Antibody Fv designs against a bacterial HEPN domain-containing protein

Target sequence: MKDKSDIVKAWIRKAENDLINATNSINIKPKPPLDTVCFHAQQCAEKYLKAYLVQCGINFEKTHDLGELVLLAAKVDGDFQEIIDISEKLTDYAVDIRYPLLLEEPTEEEARETIEMAEKIKEFVLSKLPR

Starting Fv, numbered sequentially along each chain: VH: QVQLQQSDAELVKPGASVKISCKASGYPVTIEEIHWAKQKPEQGLEWIGYIDLKSGSTKYNEKFKGKATLTADKSSSTAYMQLNSLTSEDSAVYFCKRLSSGHWGQGTTLTVSS VL: DIQMTQSPASLSVSVGETVTITCRASENVRYNLAWYQQKQGKSPQLLVYAISLLADGVPSRFSGSGSGTQYSLKINSLQSEDFGSYYCQHSRFLRLTFGGGTRLEIK

Computed backbone of the complex, before any changes:
């Protein structure tokens, strides 16, 4: 069967696809789909965190709550406290999009912020993975 | 080792301006938000705002808009806070801190006195 | 703005007692809740983050708890080195608000 390294690489590849979608979609004219940008930014971060948890052999539930994933990681490496706040904020954007009863659309500034947050989480997780 | 090193105490006159520095060092620095807080003697902590050292983006507590200006020098990993139009109410210890829940600088005492 | 109401403002207690400090937030702050200890003339030191996770090197006599809008810091078997000021802080939405603080004095 696929080993842990293969599974970690698969999560990262899918995370990178989400980042590509977010960074390309925010440049769509005349009206970028800003909610979709935020969704893909959150999915990028989620998949990077899941890649880390797989690397550590930590089971996790099906969730889109980045704070919960970070708390699991923090039990192994306390440095993950560094990203709890940005992970919580990024989760909020994803919750709103998945439930259309929350109809307030993000601003372009907010969408760009979610990409920045996803990139910070990506860089942080990559710094914790073996080469 | 101090991960956030702040500039020395300042004694200034009312109406002047002052610029306090916070040099980040320490390894690794993946998240580069520097937050600032004010503490008057024997009183609590007030959040002033933050700056992202990579992007230069800032957010301010509304109470400090116009009083404080946050800037950064990315190449030296140094954040700056300028306080303008100083009055005795600005006499306090000012702290920088990394992240919303992370490490703190040692504090910079500002005394505004005629 | 999310307000943080910390109580009590001060306590005089003896070594060996158990102390509970509370913070009430005007809204749910989720995992964005921390506790700091500050000795006179020093910078605050992180005790607890994410409601209940102890920072490195913090003794197990400290514990954090809470959910929704109410959070607590508990100190079991108070030691002489525990006197000082304590602050809760939320960081919801990357904005910070501190509780008013609790001064813990040795009786």
């Amino acid at each position: 069967m696929k080993d842990k390294s293969d599974i970690v690489k698969a999560w990262i590849r899918k995370a990178e696809n989400d980042l590509i979608n977010a960074t390309n979609s925010i440049n769509i004219k005349p009206k970028p789909p800003l909610d979709t940008v935020c969704f893909h930014a959150q999915q990028c971060a989620e998949k990077y965190l899941k890649a880390y948890l797989v690397q550590c052999g930590i089971n996790f539930e099906k969730t889109h709550d980045l704070g919960e994933l970070v708390l699991l990681a923090a039990k192994v490496d306390g440095d993950f406290q560094e990203i709890i706040d940005i992970s919580e904020k990024l989760t909020d954007y994803a919750v709103d999009i998945r439930y259309p009863l929350l109809l307030e659309e993000p601003t372009e500034e907010e969408a760009r912020e979610t990409i920045e947050m996803a990139e910070k989480i990506k860089e942080f997780v990559l710094s914790k993975l073996p080469r | 080792q101090v991960q956030l090193q702040q500039s020395d105490a300042e004694l200034v006159k009312p109406g002047a301006s002052v610029k306090i520095s916070c040099k980040a060092s320490g390894y690794p620095v993946t998240i580069e938000e520097i937050h600032w807080a004010k503490q008057k003697p024997e009183q609590g902590l007030e959040w002033i705002g933050y700056i992202d050292l990579k992007s230069g983006s800032t957010k301010y507590n509304e109470k400090f808009k116009g009083k404080a200006t946050l800037t950064a020098d990315k190449s030296s990993s140094t954040a700056y806070m300028q306080l303008n139009s100083l009055t005795s109410e600005d006499s306090a210890v000012y702290f920088c801190k990394r992240l919303s829940s992370g490490h703190w600088g040692q504090g910079t005492t500002l005394t505004v006195s005629s | 703005d999310i307000q943080m109401t910390q109580s009590p403002a001060s306590l005089s207690v003896s070594v060996g007692e158990t102390v509970t400090i509370t913070c009430r937030a005007s809204e749910n702050v989720r995992y964005n809740l921390a506790w700091y200890q500050q000795k006179q003339g020093k910078s605050p030191q992180l005790l607890v983050y994410a409601i209940s996770l102890l920072a490195d090197g913090v003794p197990s006599r400290f514990s954090g708890s809470g959910s929704g809008t109410q959070y607590s810091l508990k100190i079991n078997s108070l030691q002489s080195e525990d006197f000082g000021s304590y602050y809760c802080q939320h960081s919801r939405f990357l904005r910070l608000t501190f509780g008013g603080g609790t001064r813990l004095e040795i009786k």

All structures and outcomes here are computational predictions, and none has been tested experimentally.

The first variant, L:L96Y, ranks better than the starting design and is carried forward. In light-chain CDR3, L:Leu96 has no lasting contact with the target, while tyrosine just reaches the target's Asp85 (target residues carry no chain prefix). The longer side chain may help by bringing a hydroxyl toward the carboxylate, though so faint a contact explains little.

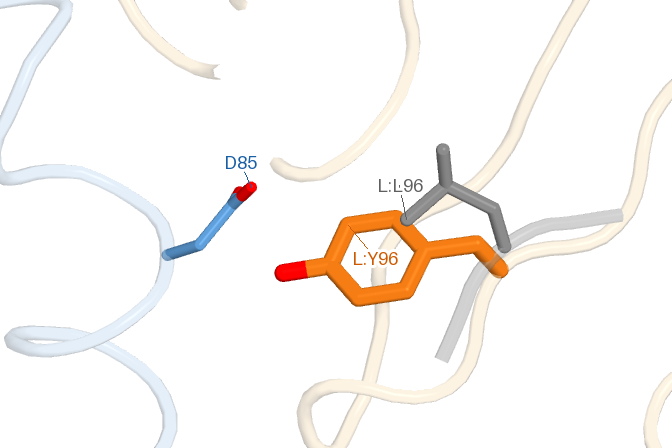
L:L96Y near Asp85, with the old side chain in gray, the new one in orange and the target in blue. The close-ups each come from a single predicted structure, whose polar contacts are dashed; only those that persist from model to model count as bonds in the text.

Combining H:I31K, H:K54Q, L:N32P and L:R92K is computed to be highly unfavorable, and the complex can no longer be modelled with confidence. Beforehand, H:Ile31 lies against Glu82, Ile83 and Lys120, and H:Lys54 forms a salt bridge with Glu123. L:Asn32 hydrogen-bonds to Asp85 and touches Glu88, while L:Arg92 pairs with Glu88 and Asp92. With all four positions disturbed together, no single mutation can be blamed.

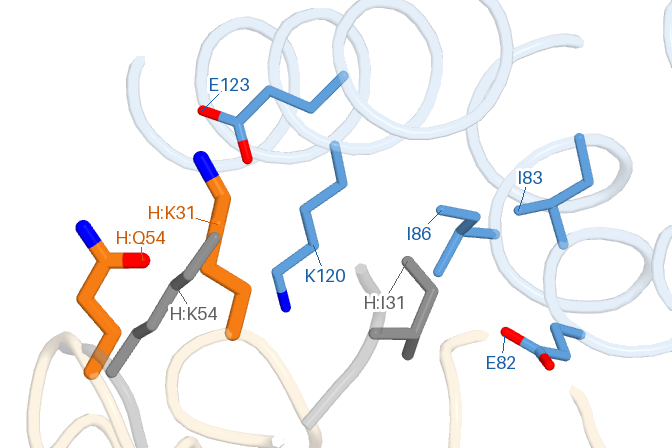
H:I31K and H:K54Q laid onto the earlier pose, with Glu82, Ile83, Ile86, Lys120 and Glu123.

L:A50R ranks far worse than the best design so far. The alanine in light-chain CDR2 only grazes Leu71 and Ile84. Arginine lies across these and Gly67 and forms salt bridges with Asp65 and Glu88, but the binder shifts and L:Tyr31 loses Gly67, Glu68 and Leu71. Although new contacts appear elsewhere, they apparently cannot make up for dislodging the tyrosine.

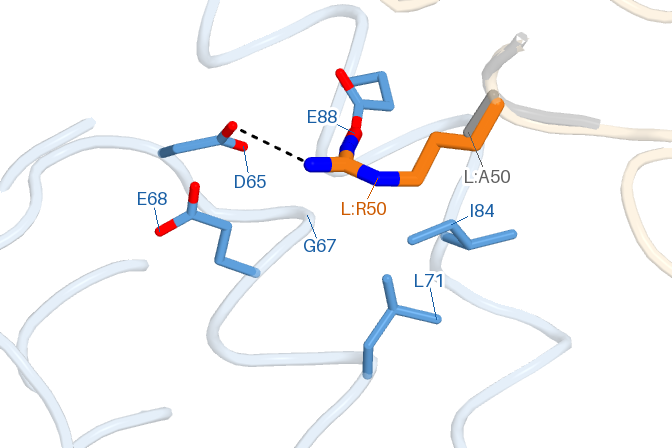
L:A50R with Asp65, Gly67, Glu68, Leu71, Ile84 and Glu88, the old binder laid onto the new pose.

A variant with H:T30I, H:I31G, H:D52H and H:S100T ranks much worse and docks differently. Position H:30 moves from Glu123 and Phe124 to Lys120, and glycine keeps only a trace of the contacts of H:Ile31. H:His52 hydrogen-bonds to Glu113 in place of the aspartate's salt bridge with Lys120, and H:Thr100 brushes Asp85 where serine met Glu82. Losing both a hydrophobic side chain and a charge pair plausibly unseats the heavy chain.

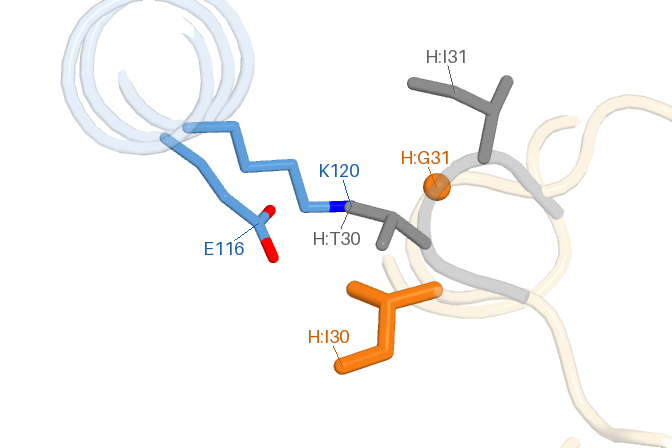
H:T30I and H:I31G with Glu116 and Lys120, the old binder laid onto the new pose.

The single mutation H:K59I is computed to be strongly unfavorable. The lysine in heavy-chain CDR2 forms a salt bridge with Glu113, whereas isoleucine makes no consistent contact. A short, uncharged side chain cannot replace that pairing, which suggests that positive charge matters here.

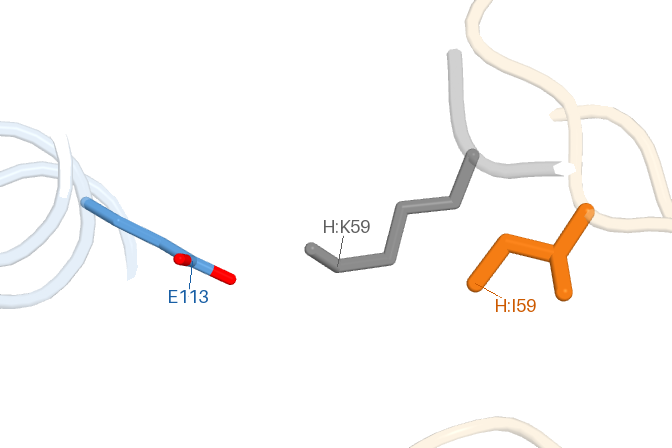
H:K59I beside Glu113.

With H:S100R, the design ranks far worse and has no reliably predicted placement. The serine in heavy-chain CDR3 sits against Glu82. Arginine would seem to suit such an acidic neighbor, so the likelier problem is too little room for it.

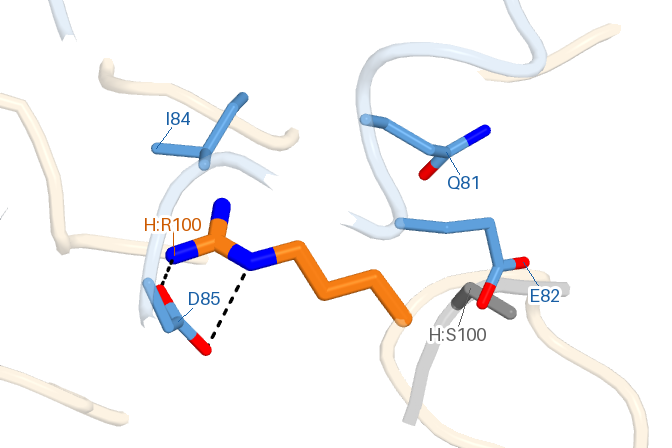
H:S100R with Gln81, Glu82, Ile84 and Asp85.

H:V29S ranks better and joins L:L96Y in the best design so far. The valine in heavy-chain CDR1 does not regularly engage the target, but serine hydrogen-bonds to Glu82. The gain probably comes from giving the carboxylate a donor without adding bulk.

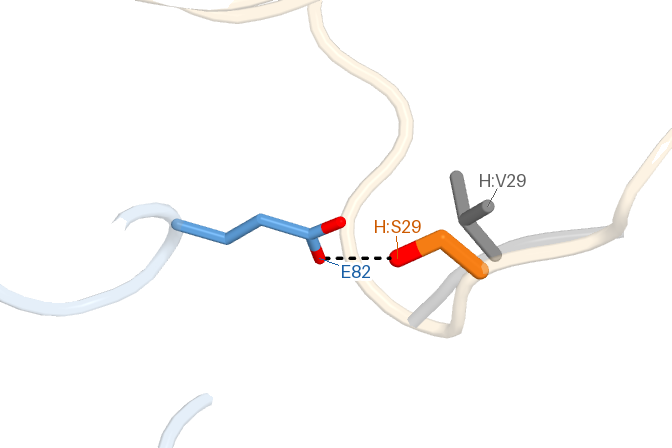
H:V29S beside Glu82.

At the next position, H:T30P leaves the ranking essentially unchanged and is not kept. Threonine touches Glu123, and proline extends the contact to Phe124 and Ser127. Elsewhere, H:Ile31 gains Lys120, H:Leu99 loses Glu82, and H:Ser100 switches its hydrogen bond from Asp85 to Glu82. These exchanges seem to cancel, and the threonine hydroxyl appears dispensable.

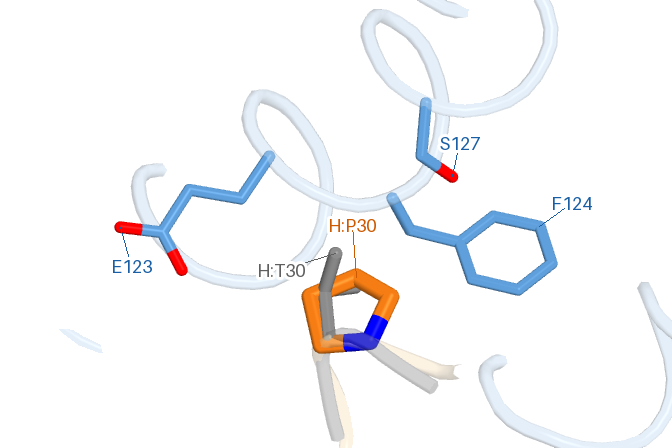
H:T30P with Glu123, Phe124 and Ser127.

Together, H:P28T, H:L99V, H:S100A and L:N32T are computed to be favorable, and all four are carried forward. Position H:28 stays out of the interface, and H:Val99 keeps the leucine's contact with Glu82. H:Ala100 and L:Thr32 both give up hydrogen bonds to Asp85, the alanine now resting on Gln81 and the threonine still on Glu88. L:Tyr96 gains a hydrogen bond to Asp85 and L:Leu53 meets Leu71 and Lys75, while L:Arg92 loses its salt bridge with Glu88. Smaller side chains may let the loops settle around Asp85, but the credit belongs to the set.

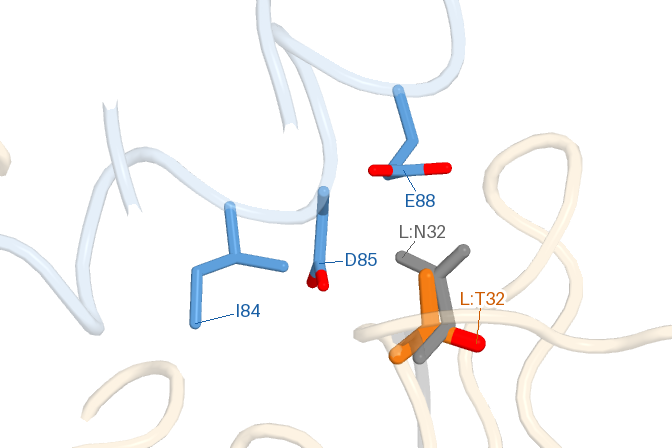
L:N32T with Ile84, Asp85 and Glu88.

The variant carrying H:R98K, H:A100V, L:L94Y and L:Y96L ranks worse. H:Lys98 drops the arginine's salt bridge with Glu82, and H:Val100 only skims Gln81. L:Tyr94 keeps Asp85 and Ile86 but loses Lys89, and returning to L:Leu96 removes the tyrosine's hydrogen bond and packing with Asp85. H:Ile31 and H:Val99 also leave Glu82, and H:Lys54 leaves Glu123. The loss plausibly reflects poorer coverage of these acidic residues, despite a new hydrogen bond from H:Thr30 to the Lys120 backbone.

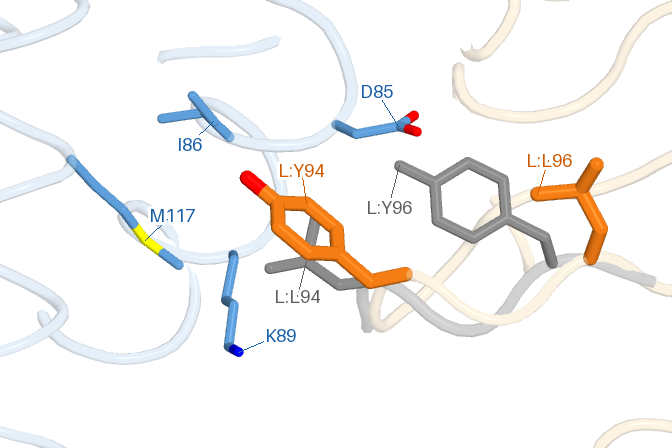
L:L94Y and L:Y96L with Asp85, Ile86, Lys89 and Met117.

H:D52F on its own ranks far worse. The aspartate in heavy-chain CDR2 forms a salt bridge with Lys120, which phenylalanine can only lean against. H:Glu33 loses its own salt bridge to the same lysine, and H:Ile31 moves from Glu82 to Lys120. The ring thus costs the lysine both of its acidic partners, a likely reason for the size of the drop.

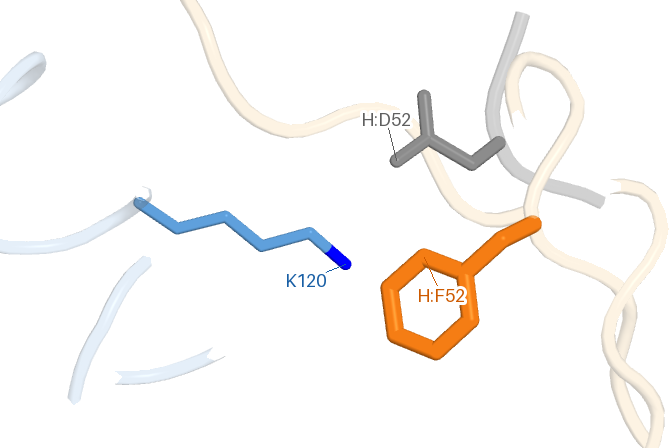
H:D52F beside Lys120.

Introducing H:I31H, H:A100V, L:T32R and L:R92L is computed to be very unfavorable, and the binder adopts another pose. Histidine abandons the isoleucine's patch of Glu82, Ile83 and Phe124 for faint contacts with Ile86 and Glu116, and H:Val100 drifts from Gln81 toward Asp85. L:Arg32 stays on Glu88 and gains salt bridges with Asp65 and Asp92, while L:Leu92 cannot keep the arginine's bridge to Asp92. As with L:A50R, new charge pairs do not rescue a displaced binder.

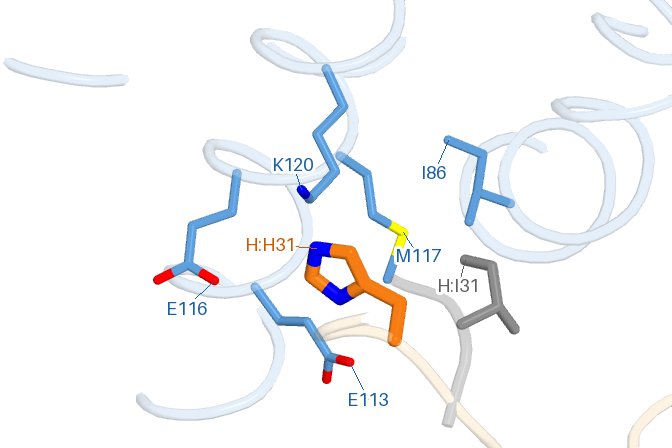
H:I31H with Ile86, Glu113, Glu116, Met117 and Lys120, the old binder laid onto the new pose.

L:L94I makes no real difference to the ranking, so leucine stays. Both side chains lie against Asp85, Ile86 and Lys89, suggesting that this spot accepts a medium-sized aliphatic residue with either branching.

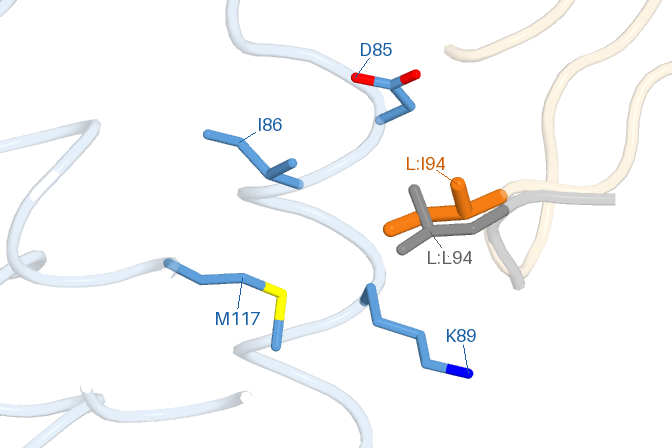
L:L94I with Asp85, Ile86, Lys89 and Met117.

The framework mutation L:Y49W ranks about level with the best design so far and is not adopted. Tyrosine contacts Gln81, and tryptophan also covers Val70, Ala74 and Ile84. L:Tyr31 and L:Ala50 gain contacts too, but H:Val99 loses Glu82 and L:Leu53 loses Lys75. The larger ring fits, yet its extra packing may be offset by those losses.

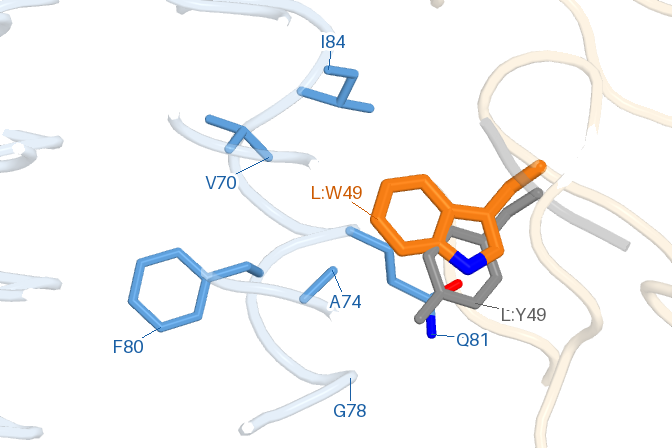
L:Y49W with Val70, Ala74, Gly78, Phe80, Gln81 and Ile84.

H:S101R is computed to be neutral and is set aside. Serine hardly reaches Gln81, while arginine forms salt bridges with Asp77 and Asp79, lies over Gly78 and hydrogen-bonds to Gln81 through its backbone. H:Val99 shifts from Glu82 to Gln81. Arginine evidently has room here, but salt bridges at the rim may be too exposed to water to add much.

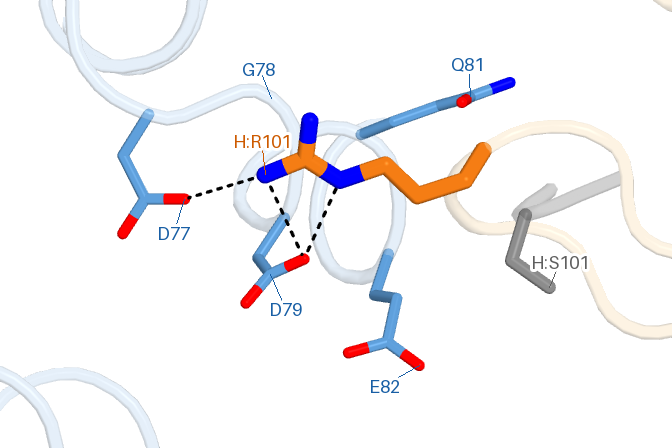
H:S101R with Asp77, Gly78, Asp79, Gln81 and Glu82.

A variant with H:E32N, H:V99T, H:S101T and L:R92K ranks about the same and is not retained. Position H:32 remains away from the target, H:Thr99 keeps Glu82, and H:Thr101 gains a hydrogen bond to Gln81. L:Lys92 only grazes Asp92, with which the arginine paired. Asp85 loses its hydrogen bond from L:Ser91 and its packing with L:Tyr96, and the like-charged H:Glu33 comes close to it. The contacts do not explain why these losses cost so little.

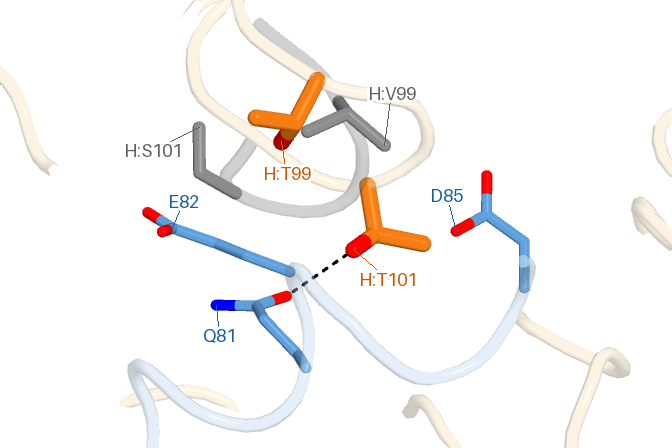
H:V99T and H:S101T with Gln81, Glu82 and Asp85.

The best design overall carries H:P28T, H:V29S, H:L99V, H:S100A, L:N32T and L:L96Y. It ranks far better than the starting design, and its interface is predicted with confidence.

Final sequence: VH: QVQLQQSDAELVKPGASVKISCKASGYTSTIEEIHWAKQKPEQGLEWIGYIDLKSGSTKYNEKFKGKATLTADKSSSTAYMQLNSLTSEDSAVYFCKRVASGHWGQGTTLTVSS VL: DIQMTQSPASLSVSVGETVTITCRASENVRYTLAWYQQKQGKSPQLLVYAISLLADGVPSRFSGSGSGTQYSLKINSLQSEDFGSYYCQHSRFLRYTFGGGTRLEIK

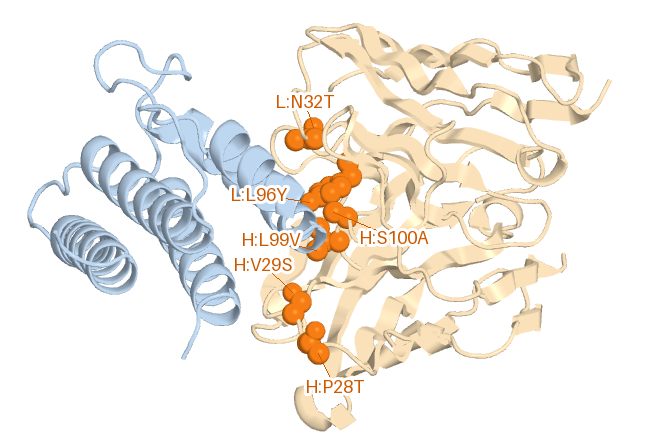
The final complex, with the target in pale blue, the binder in pale orange and the mutated side chains as orange spheres.

The predictions favor a binder that meets the target's acidic helical face with compact, well-placed hydrogen-bond donors. Glu82 takes serine at H:29 and arginine at H:98, and Asp85 takes the hydroxyls of L:Ser91 and L:Tyr96. Lys120 calls for the acidic pair H:Glu33 and H:Asp52. Basic residues suit the surrounding carboxylates: H:Lys54 for Glu123, L:Arg30 for Asp65 and Glu88, and L:Arg92 for Asp92, though that last pairing appears expendable. H:Lys59 is worth keeping, even though its salt bridge with Glu113 is not among the final model's contacts.

Hydrophobic contact is supplied by H:Ile31 on Ile83 and Phe124, L:Tyr31 and L:Leu53 around Leu71, and leucine or isoleucine at L:94 on Ile86. Every variant replacing H:Ile31 ranks far worse, although it is never changed alone. The models prefer small residues at L:50 and H:100, and disfavor arginine at either position and hydrophobic replacements for H:Asp52 or H:Lys59. Added contacts at H:30, H:101 and L:49 are tolerated without predicted gain, so preserving the pose and its existing charge pairs appears to matter more than enlarging the interface.